Substitutions in a minibinder against a cyanobacterial FeS cluster biogenesis protein

The target is an FeS cluster biogenesis domain-containing protein from Cyanophyceae.

Target sequence: MVELTPAAIQELERLQAHGISRGQAAILRIQVQPSECGDWRYDLALVAEPKPTDLLTRSQGWTIAIAAEAAEVLRGLRVDYIEDLMGGAFRFHNPNASQTCGCGMAFRVSRS

Starting binder: MKYIVVLTEDENPNGVYVEPEFADTLEEARRIAREAHRREGYYYRIIAVDEETGRAREVERFPPQ

A model of the two together, with the target as the first chain:
């Protein structure tokens, strides 16, 4: 299960309103990509439709599509949004991550 | 190969998502899915994921079609 904090939802709604309200892109799709600084990198997109094999869940009115290949490593992920003196960024609290890169977008999972 | 058992409360693909279960074999995935349906009445999909390529495909669902 993936959760969105109120701050993350507020930022997603802002993004949806500014350039995407052409009657589409109401789904947050989350996947992972291979990363040079860690095993995986988070990839967030607003999309109009999920892929057929995506796992669908909801958090506070938002539909979240999780790529099937990412489901295990993203299990229990909490997506937040933090603004500080350097600007705003999505932040990921992943119980499956053993390390997170300094940029916050890449992570490693426990070795087996 | 990894298998994901996706459970929902109805046939609607946008229905309430219950915590998924993971299995290493299709036999185990089917056991989990069919027990969840029998005990709780959940609908289910079983998705196979190739761990090397990341490719995913649905291999079974209930109700079928």
């Amino acid at each position: 299960m993936v959760e969105l904090t109120p701050a993350a939802i507020q930022e997603l709604e802002r993004l949806q309103a500014h350039g995407i309200s052409r009657g589409q892109a109401a789904i947050l799709r989350i996947q992972v990509q291979p990363s040079e600084c860690g095993d995986w990198r988070y990839d967030l997109a607003l999309v109009a439709e999920p892929k057929p094999t995506d796992l669908l869940t909801r958090s506070q009115g938002w539909t979240i599509a999780i790529a099937a290949e990412a489901a295990e490593v993203l299990r229990g992920l909490r997506v937040d949004y933090i603004e500080d003196l350097m600007g705003g960024a999505f932040r990921f609290h992943n119980p499956n991550a053993s390390q997170t890169c300094g940029c916050g977008m890449a992570f490693r999972v426990s070795r087996s | 190969m990894k298998y994901i058992v996706v459970l929902t409360e109805d046939e609607n693909p946008n229905g309430v998502y219950v915590e998924p279960e993971f299995a290493d074999t299709l036999e185990e995935a089917r056991r989990i899915a069919r027990e969840a349906h029998r005990r709780e009445g959940y609908y289910y999909r079983i998705i196979a994921v190739d761990e090397e390529t990341g490719r995913a495909r649905e291999v079974e669902r209930f109700p079928p079609q």

None of these binders has been made or assayed, so all structures and binding effects are predictions.

The first step applies F22I+R45Q+G54E to the starting binder, and the variant scores far below it, with no reliable binding pose. In the starting design, Phe22 lies against the target's Ala71, Glu72 and Arg75, and Arg45 hydrogen-bonds to the backbone of target Pro52. Shorter side chains may reach neither site, while Glu54 would put negative charge near target Glu69. The starting design remains the template, the best design so far and the basis for the next step.

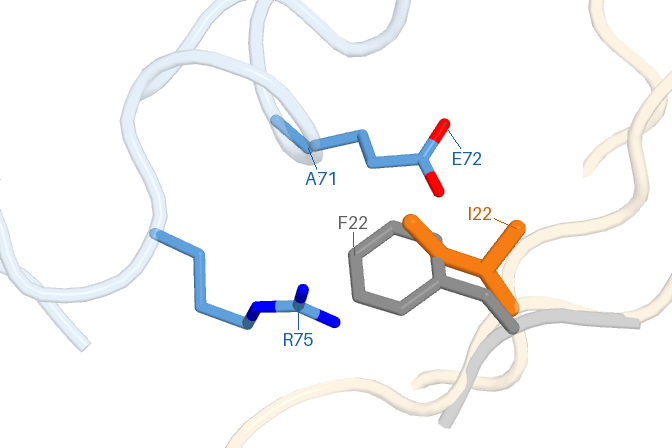
F22I near target Ala71, Glu72 and Arg75, with the variant overlaid on the earlier pose, the old side chain gray, the new one orange and target residues blue. Here and below, any dashes link polar atoms that lie close in one sampled model; a bond that most other predictions lack is treated as absent in the text.

P20I gives a better predicted binder. Like the proline, Ile20 in the binder's second strand rests against target Leu55, but its backbone also forms a hydrogen bond to target Arg75. Proline has no amide hydrogen and restricts the backbone, so replacing it plausibly frees the strand to make this bond while keeping a nonpolar contact. P20I enters the template.

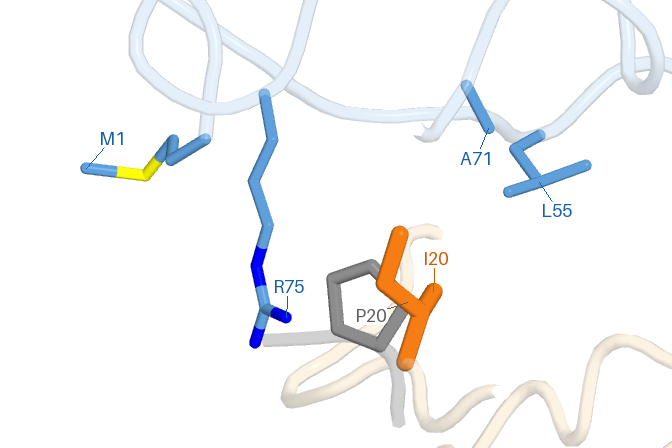
P20I with target Met1, Leu55, Ala71 and Arg75.

Y17R+I47L+E58F is predicted to be very harmful, and no dependable complex emerges. The template's Tyr17, in a loop, covers target Leu55, Leu56 and Thr57 and makes a backbone-to-backbone hydrogen bond with Leu56. A flexible, charged arginine seems a poor substitute for a ring on this largely nonpolar patch. However, the binder's Ile47 and Glu58, both near target Thr53, change too, so the cause is not isolated.

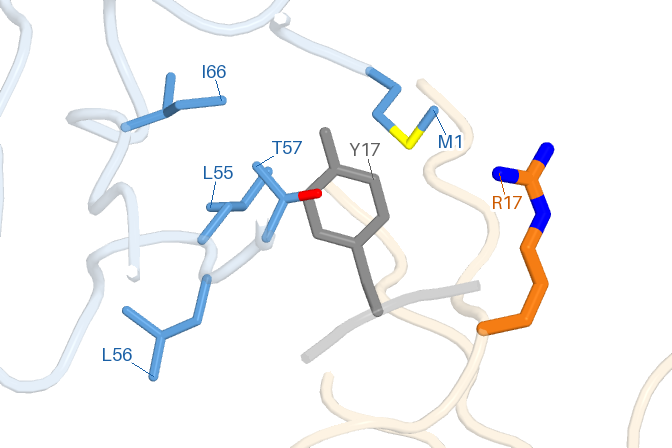
Y17R, overlaid on the earlier pose, with target Met1, Leu55, Leu56, Thr57 and Ile66.

With Y17F+V49Q, the design is predicted to bind more weakly than the template. Phe17 keeps the tyrosine's contacts and backbone bond. In the third strand, Val49 touches both Ala68 and Glu69 of the target helix, whereas Gln49 gives up Ala68 and hydrogen-bonds to the Glu69 backbone. The binder's Ala56 also loses target Thr53. The new bond may not repay the lost packing, though the missing tyrosine hydroxyl could matter as well.

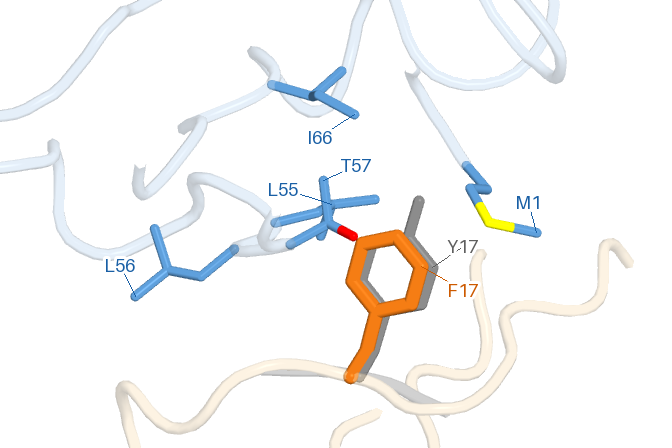
Y17F with target Met1, Leu55, Leu56, Thr57 and Ile66.

G54L leaves predicted binding about the same. Gly54, in the binder's fourth strand, only grazes target Glu69, while leucine reaches both Glu69 and Trp40. A leucine against a tryptophan ring looks favorable, yet the added contact brings no clear gain, and the template keeps its glycine.

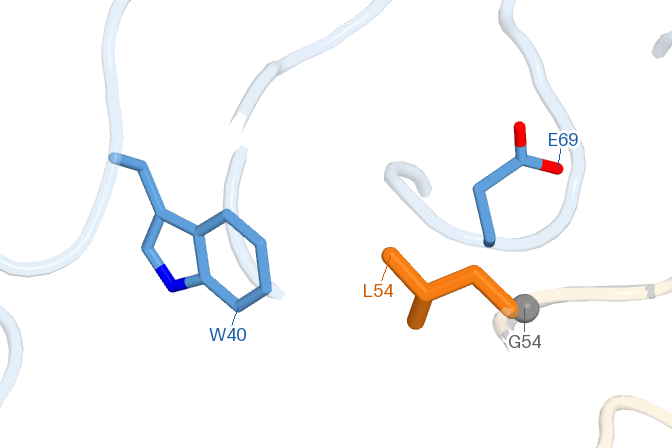
G54L with target Trp40 and Glu69.

The variant carrying N14D+V16I scores above the template. Both positions lie in the binder loop leading to Tyr17. Asp14 only brushes target Leu56, as the asparagine did, and Ile16 meets the same target residues as the valine, Leu56 and Thr57. Elsewhere, the binder's Arg45 gains a hydrogen bond to the backbone of target Asp54. A slightly larger nonpolar side chain may seat the loop better, but the two effects cannot be separated. Both substitutions are carried forward.

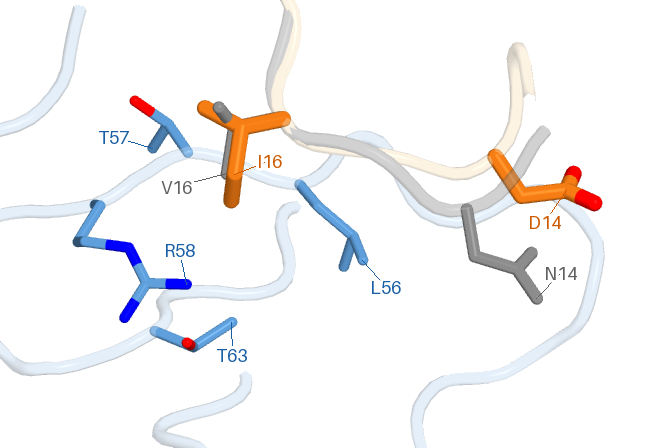
V16I and N14D with target Leu56, Thr57, Arg58 and Thr63.

I16V+Y17F+A56W makes a much poorer predicted binder, for which no trustworthy pose is found. Val16 and Phe17 have each appeared in bound models before, which casts suspicion on Trp56. The template's small Ala56 sits against target Thr53, where an indole ring may not fit. Trimming both loop residues could add to the damage.

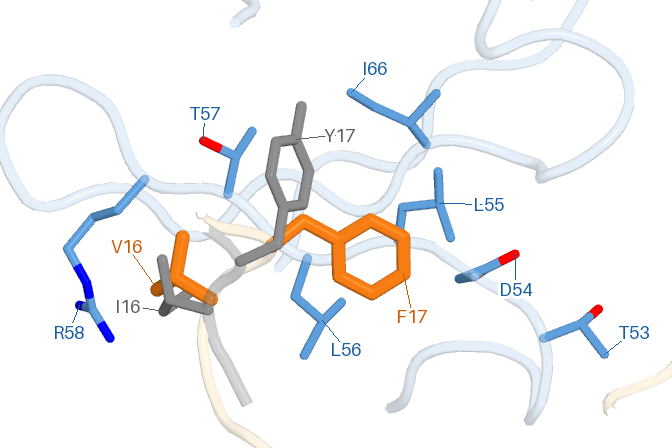
Y17F and I16V, overlaid on the earlier pose, with target residues Thr53 through Arg58 and Ile66.

K2E+I20D+V49Y also falls far below the template and cannot be placed on the target with any certainty. The binder's Lys2 forms a salt bridge with target Glu72, an attraction that glutamate would turn into repulsion. Asp20 would bring a charge against target Leu55, and Tyr49 would need much more room than valine beside target Ala68 and Glu69. Any of these could be responsible.

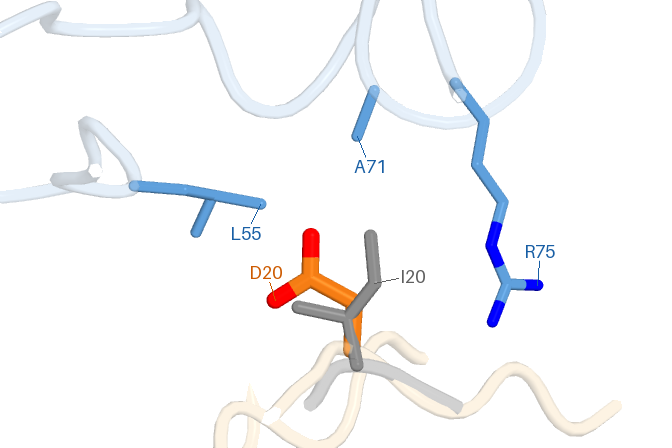
I20D, overlaid on the earlier pose, with target Leu55, Ala71 and Arg75.

For I16L+R45A+E58L, the prediction is much weaker binding, with no well-defined pose. The template's Arg45 donates hydrogen bonds to the backbone of target Pro52 and Asp54, which an alanine side chain cannot do. That seems the likeliest cause, since Leu16 stays nonpolar and Glu58 has little contact with target Thr53, but neither can be excluded.

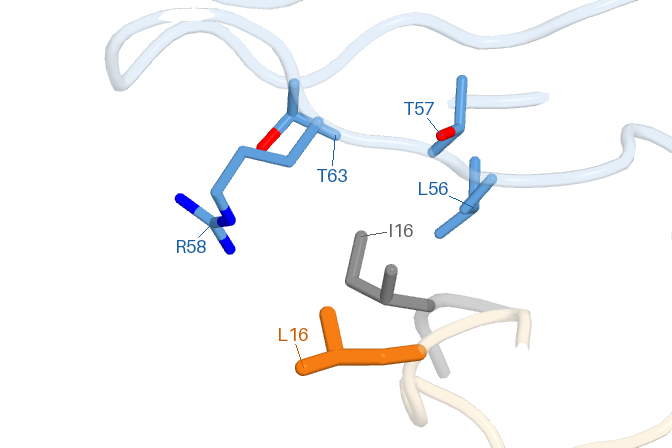
I16L, overlaid on the earlier pose, with target Leu56, Thr57, Arg58 and Thr63.

E19K+R45Q+A56P is predicted to be strongly harmful and again yields no credible complex. The binder's Glu19 has no lasting contact with the target. Glutamine at position 45 can donate hydrogen bonds but lacks arginine's reach and charge, and proline at position 56 may distort the fourth strand where it meets target Thr53. Each replacement of Arg45 has coincided with loss of the pose, though always alongside other substitutions.

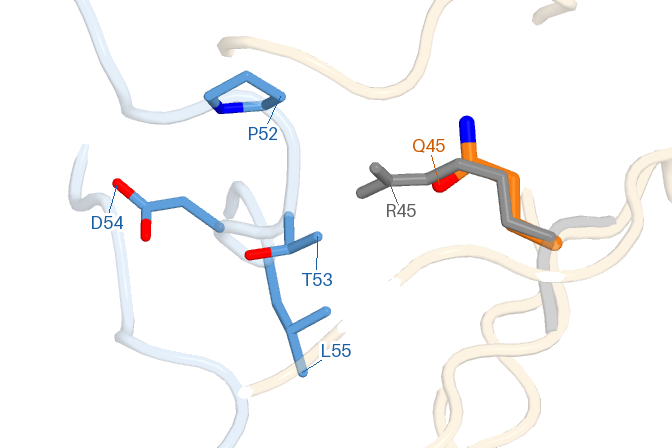
R45Q, overlaid on the earlier pose, with target Pro52, Thr53, Asp54 and Leu55.

The combination A56I+R57M+E58D scores far below the template, and its placement on the target is unresolved. All three positions are in the binder's fourth strand, by target Thr53. Ala56 makes real contact there while Arg57 and Glu58 only skim it, so crowding by isoleucine is a reasonable guess. Changing the two charged residues might also unsettle the strand.

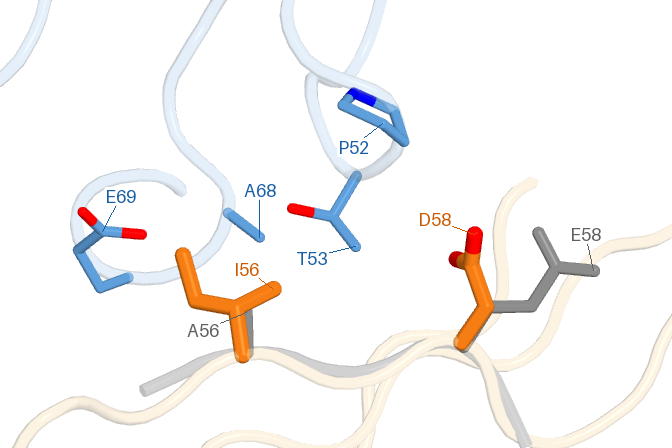
A56I and E58D, overlaid on the earlier pose, with target Pro52, Thr53, Ala68 and Glu69.

I16L+Y17W+I20Y is a far poorer predicted binder. Here the model keeps the earlier contacts of these positions and adds more. Leu16 reaches target Arg58, while Trp17 reaches target Met1 and makes a further hydrogen bond to the Leu56 backbone. Tyr20 extends over target Ala71 and Arg75 and bonds to the Ala71 backbone. The contacts do not explain the drop, and they show that a more extensive interface need not score better.

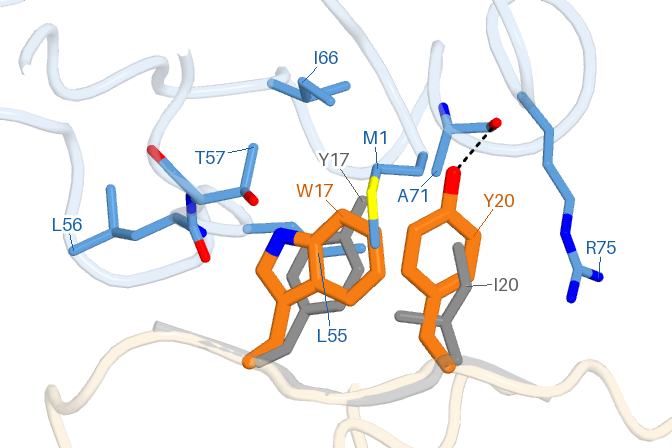
Y17W and I20Y with target Met1, Leu55, Leu56, Thr57, Ile66, Ala71 and Arg75.

With K2R+V18E+G54L, the binder is predicted to bind more tightly. Arg2 preserves the salt bridge to target Glu72, Glu18 gives up the valine's faint contact with target Met1, and Leu54 again lies against target Trp40 and Glu69. Because G54L alone made little difference on an earlier template, the gain may come from the other substitutions or from the combination. Arginine might hold the salt bridge better, and glutamate may suit a position that hardly meets the target. All three join the template.

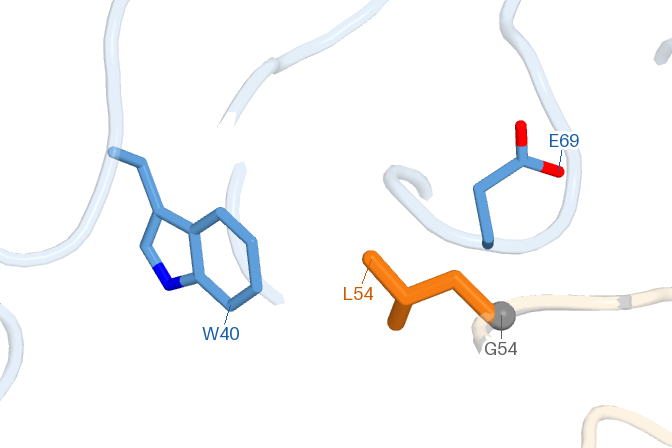
G54L with target Trp40 and Glu69.

I47L+A56V+E58P is predicted to be roughly harmless. Val56 adds target Ala68 and Glu69 to the alanine's contact with Thr53, but Leu47 trades the isoleucine's firm contact with Thr53 for glancing ones. The binder's Val6 also loses target Leu55, and its Val49 loses Ala68, while position 58 stays marginal. Gains and losses appear to cancel, and the template is unchanged. Position 56 can evidently accept a modest increase in size, at least in this combination.

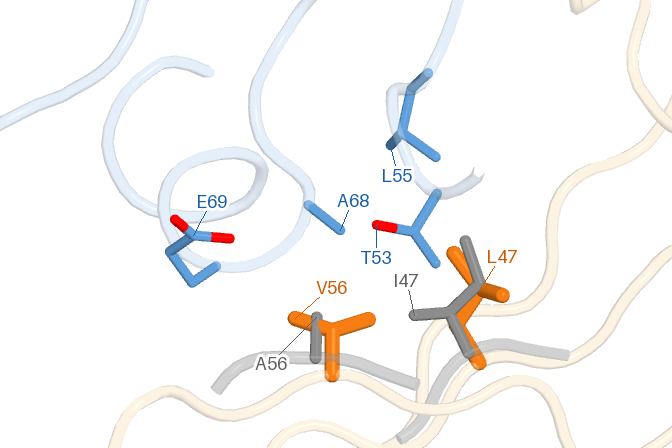
A56V and I47L with target Thr53, Leu55, Ala68 and Glu69.

I4V+E51L+R57E produces a better predicted binder. Glu51, in a binder loop, makes no persistent target contact, whereas Leu51 settles against target Trp40, Ala70 and Val73. Covering this nonpolar patch, beside the one Leu54 reaches, is the most plausible source of the gain, although no variant tests it alone. Val4 has a lighter touch on target Ala68 than the isoleucine had, and position 57 remains at the fringe of target Thr53. The three substitutions are kept.

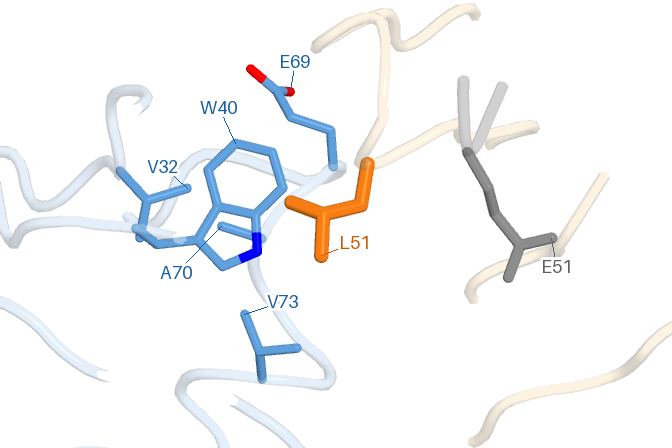
E51L with target Val32, Trp40, Glu69, Ala70 and Val73, with the old binder overlaid on the new pose.

V6L+D14Y+Y17H is predicted to bind much more weakly. Leu6 still meets target Leu55, and Tyr14 only grazes target Pro52 and Leu56. His17 keeps the backbone pairing with Leu56 and adds another hydrogen bond to that backbone, but no longer packs against Leu56 or Thr57. The binder's Ile20 picks up target Met1, while its Leu51 shifts from target Ala70 and Val73 to Glu69. Poorer nonpolar coverage at positions 17 and 51 may account for the loss.

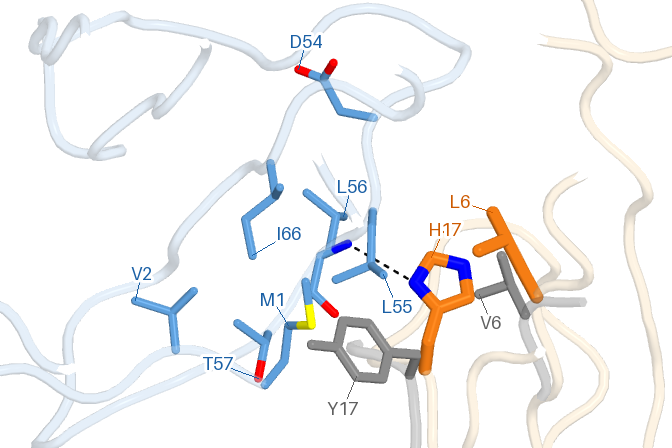
Y17H and V6L with target Met1, Val2, Asp54, Leu55, Leu56, Thr57 and Ile66.

E19D scores about level with the template. The glutamate has no stable target contact, and the shorter aspartate only just reaches target Arg75, while the binder's Leu51 loses target Ala70. Keeping the same charge at a peripheral position seems to matter little, and the substitution is not adopted.

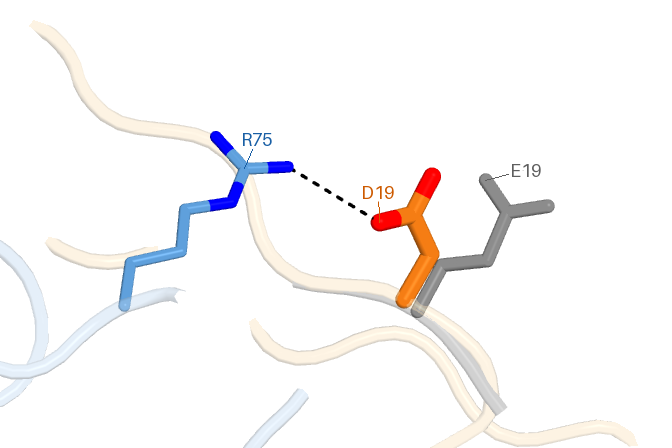
E19D with target Arg75.

The best design is therefore the template carrying K2R+I4V+N14D+V16I+V18E+P20I+E51L+G54L+R57E. It is predicted to bind far better than the starting design, with a confidently modelled interface.

Final binder: MRYVVVLTEDENPDGIYEEIEFADTLEEARRIAREAHRREGYYYRIIAVDLETLRAEEVERFPPQ

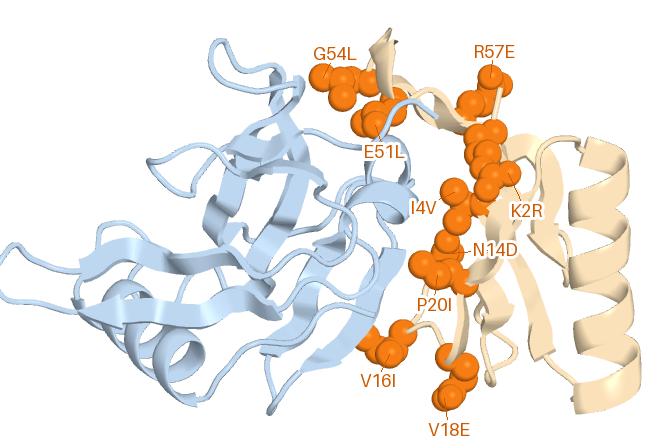
The final complex, with the target pale blue, the binder pale orange and side chains that differ from the start as orange spheres.

The predictions favor a binder that covers the target's Leu55, Leu56 and Thr57 with valine at position 6, isoleucine at 16 and 20, and tyrosine at 17. Backbone hydrogen bonds from binder position 17 to target Leu56 and from position 20 to target Arg75 accompany this packing, and P20I is the only substitution that helps in isolation. Along the target helix, the favored binder places Phe22 against Ala71, Glu72 and Arg75, Val49 against Ala68 and Glu69, and a positive residue at position 2 opposite Glu72. Leucines at binder positions 51 and 54 cover target Trp40 and its neighbors. At the target's Pro52 to Asp54 loop, the models favor Arg45 for backbone hydrogen bonds, with Ile47 and a small residue at position 56 against Thr53.

The predictions argue against replacing the binder's Tyr17 or Arg45, putting an acidic residue at position 2 or 20, introducing polar or bulky residues at 49, and placing proline or anything larger than valine at 56. These cautions come from combined substitutions, so each is an inference. Throughout, the models favor well-fitting side chains that preserve the existing hydrogen bonds, and added contacts alone do not ensure a gain.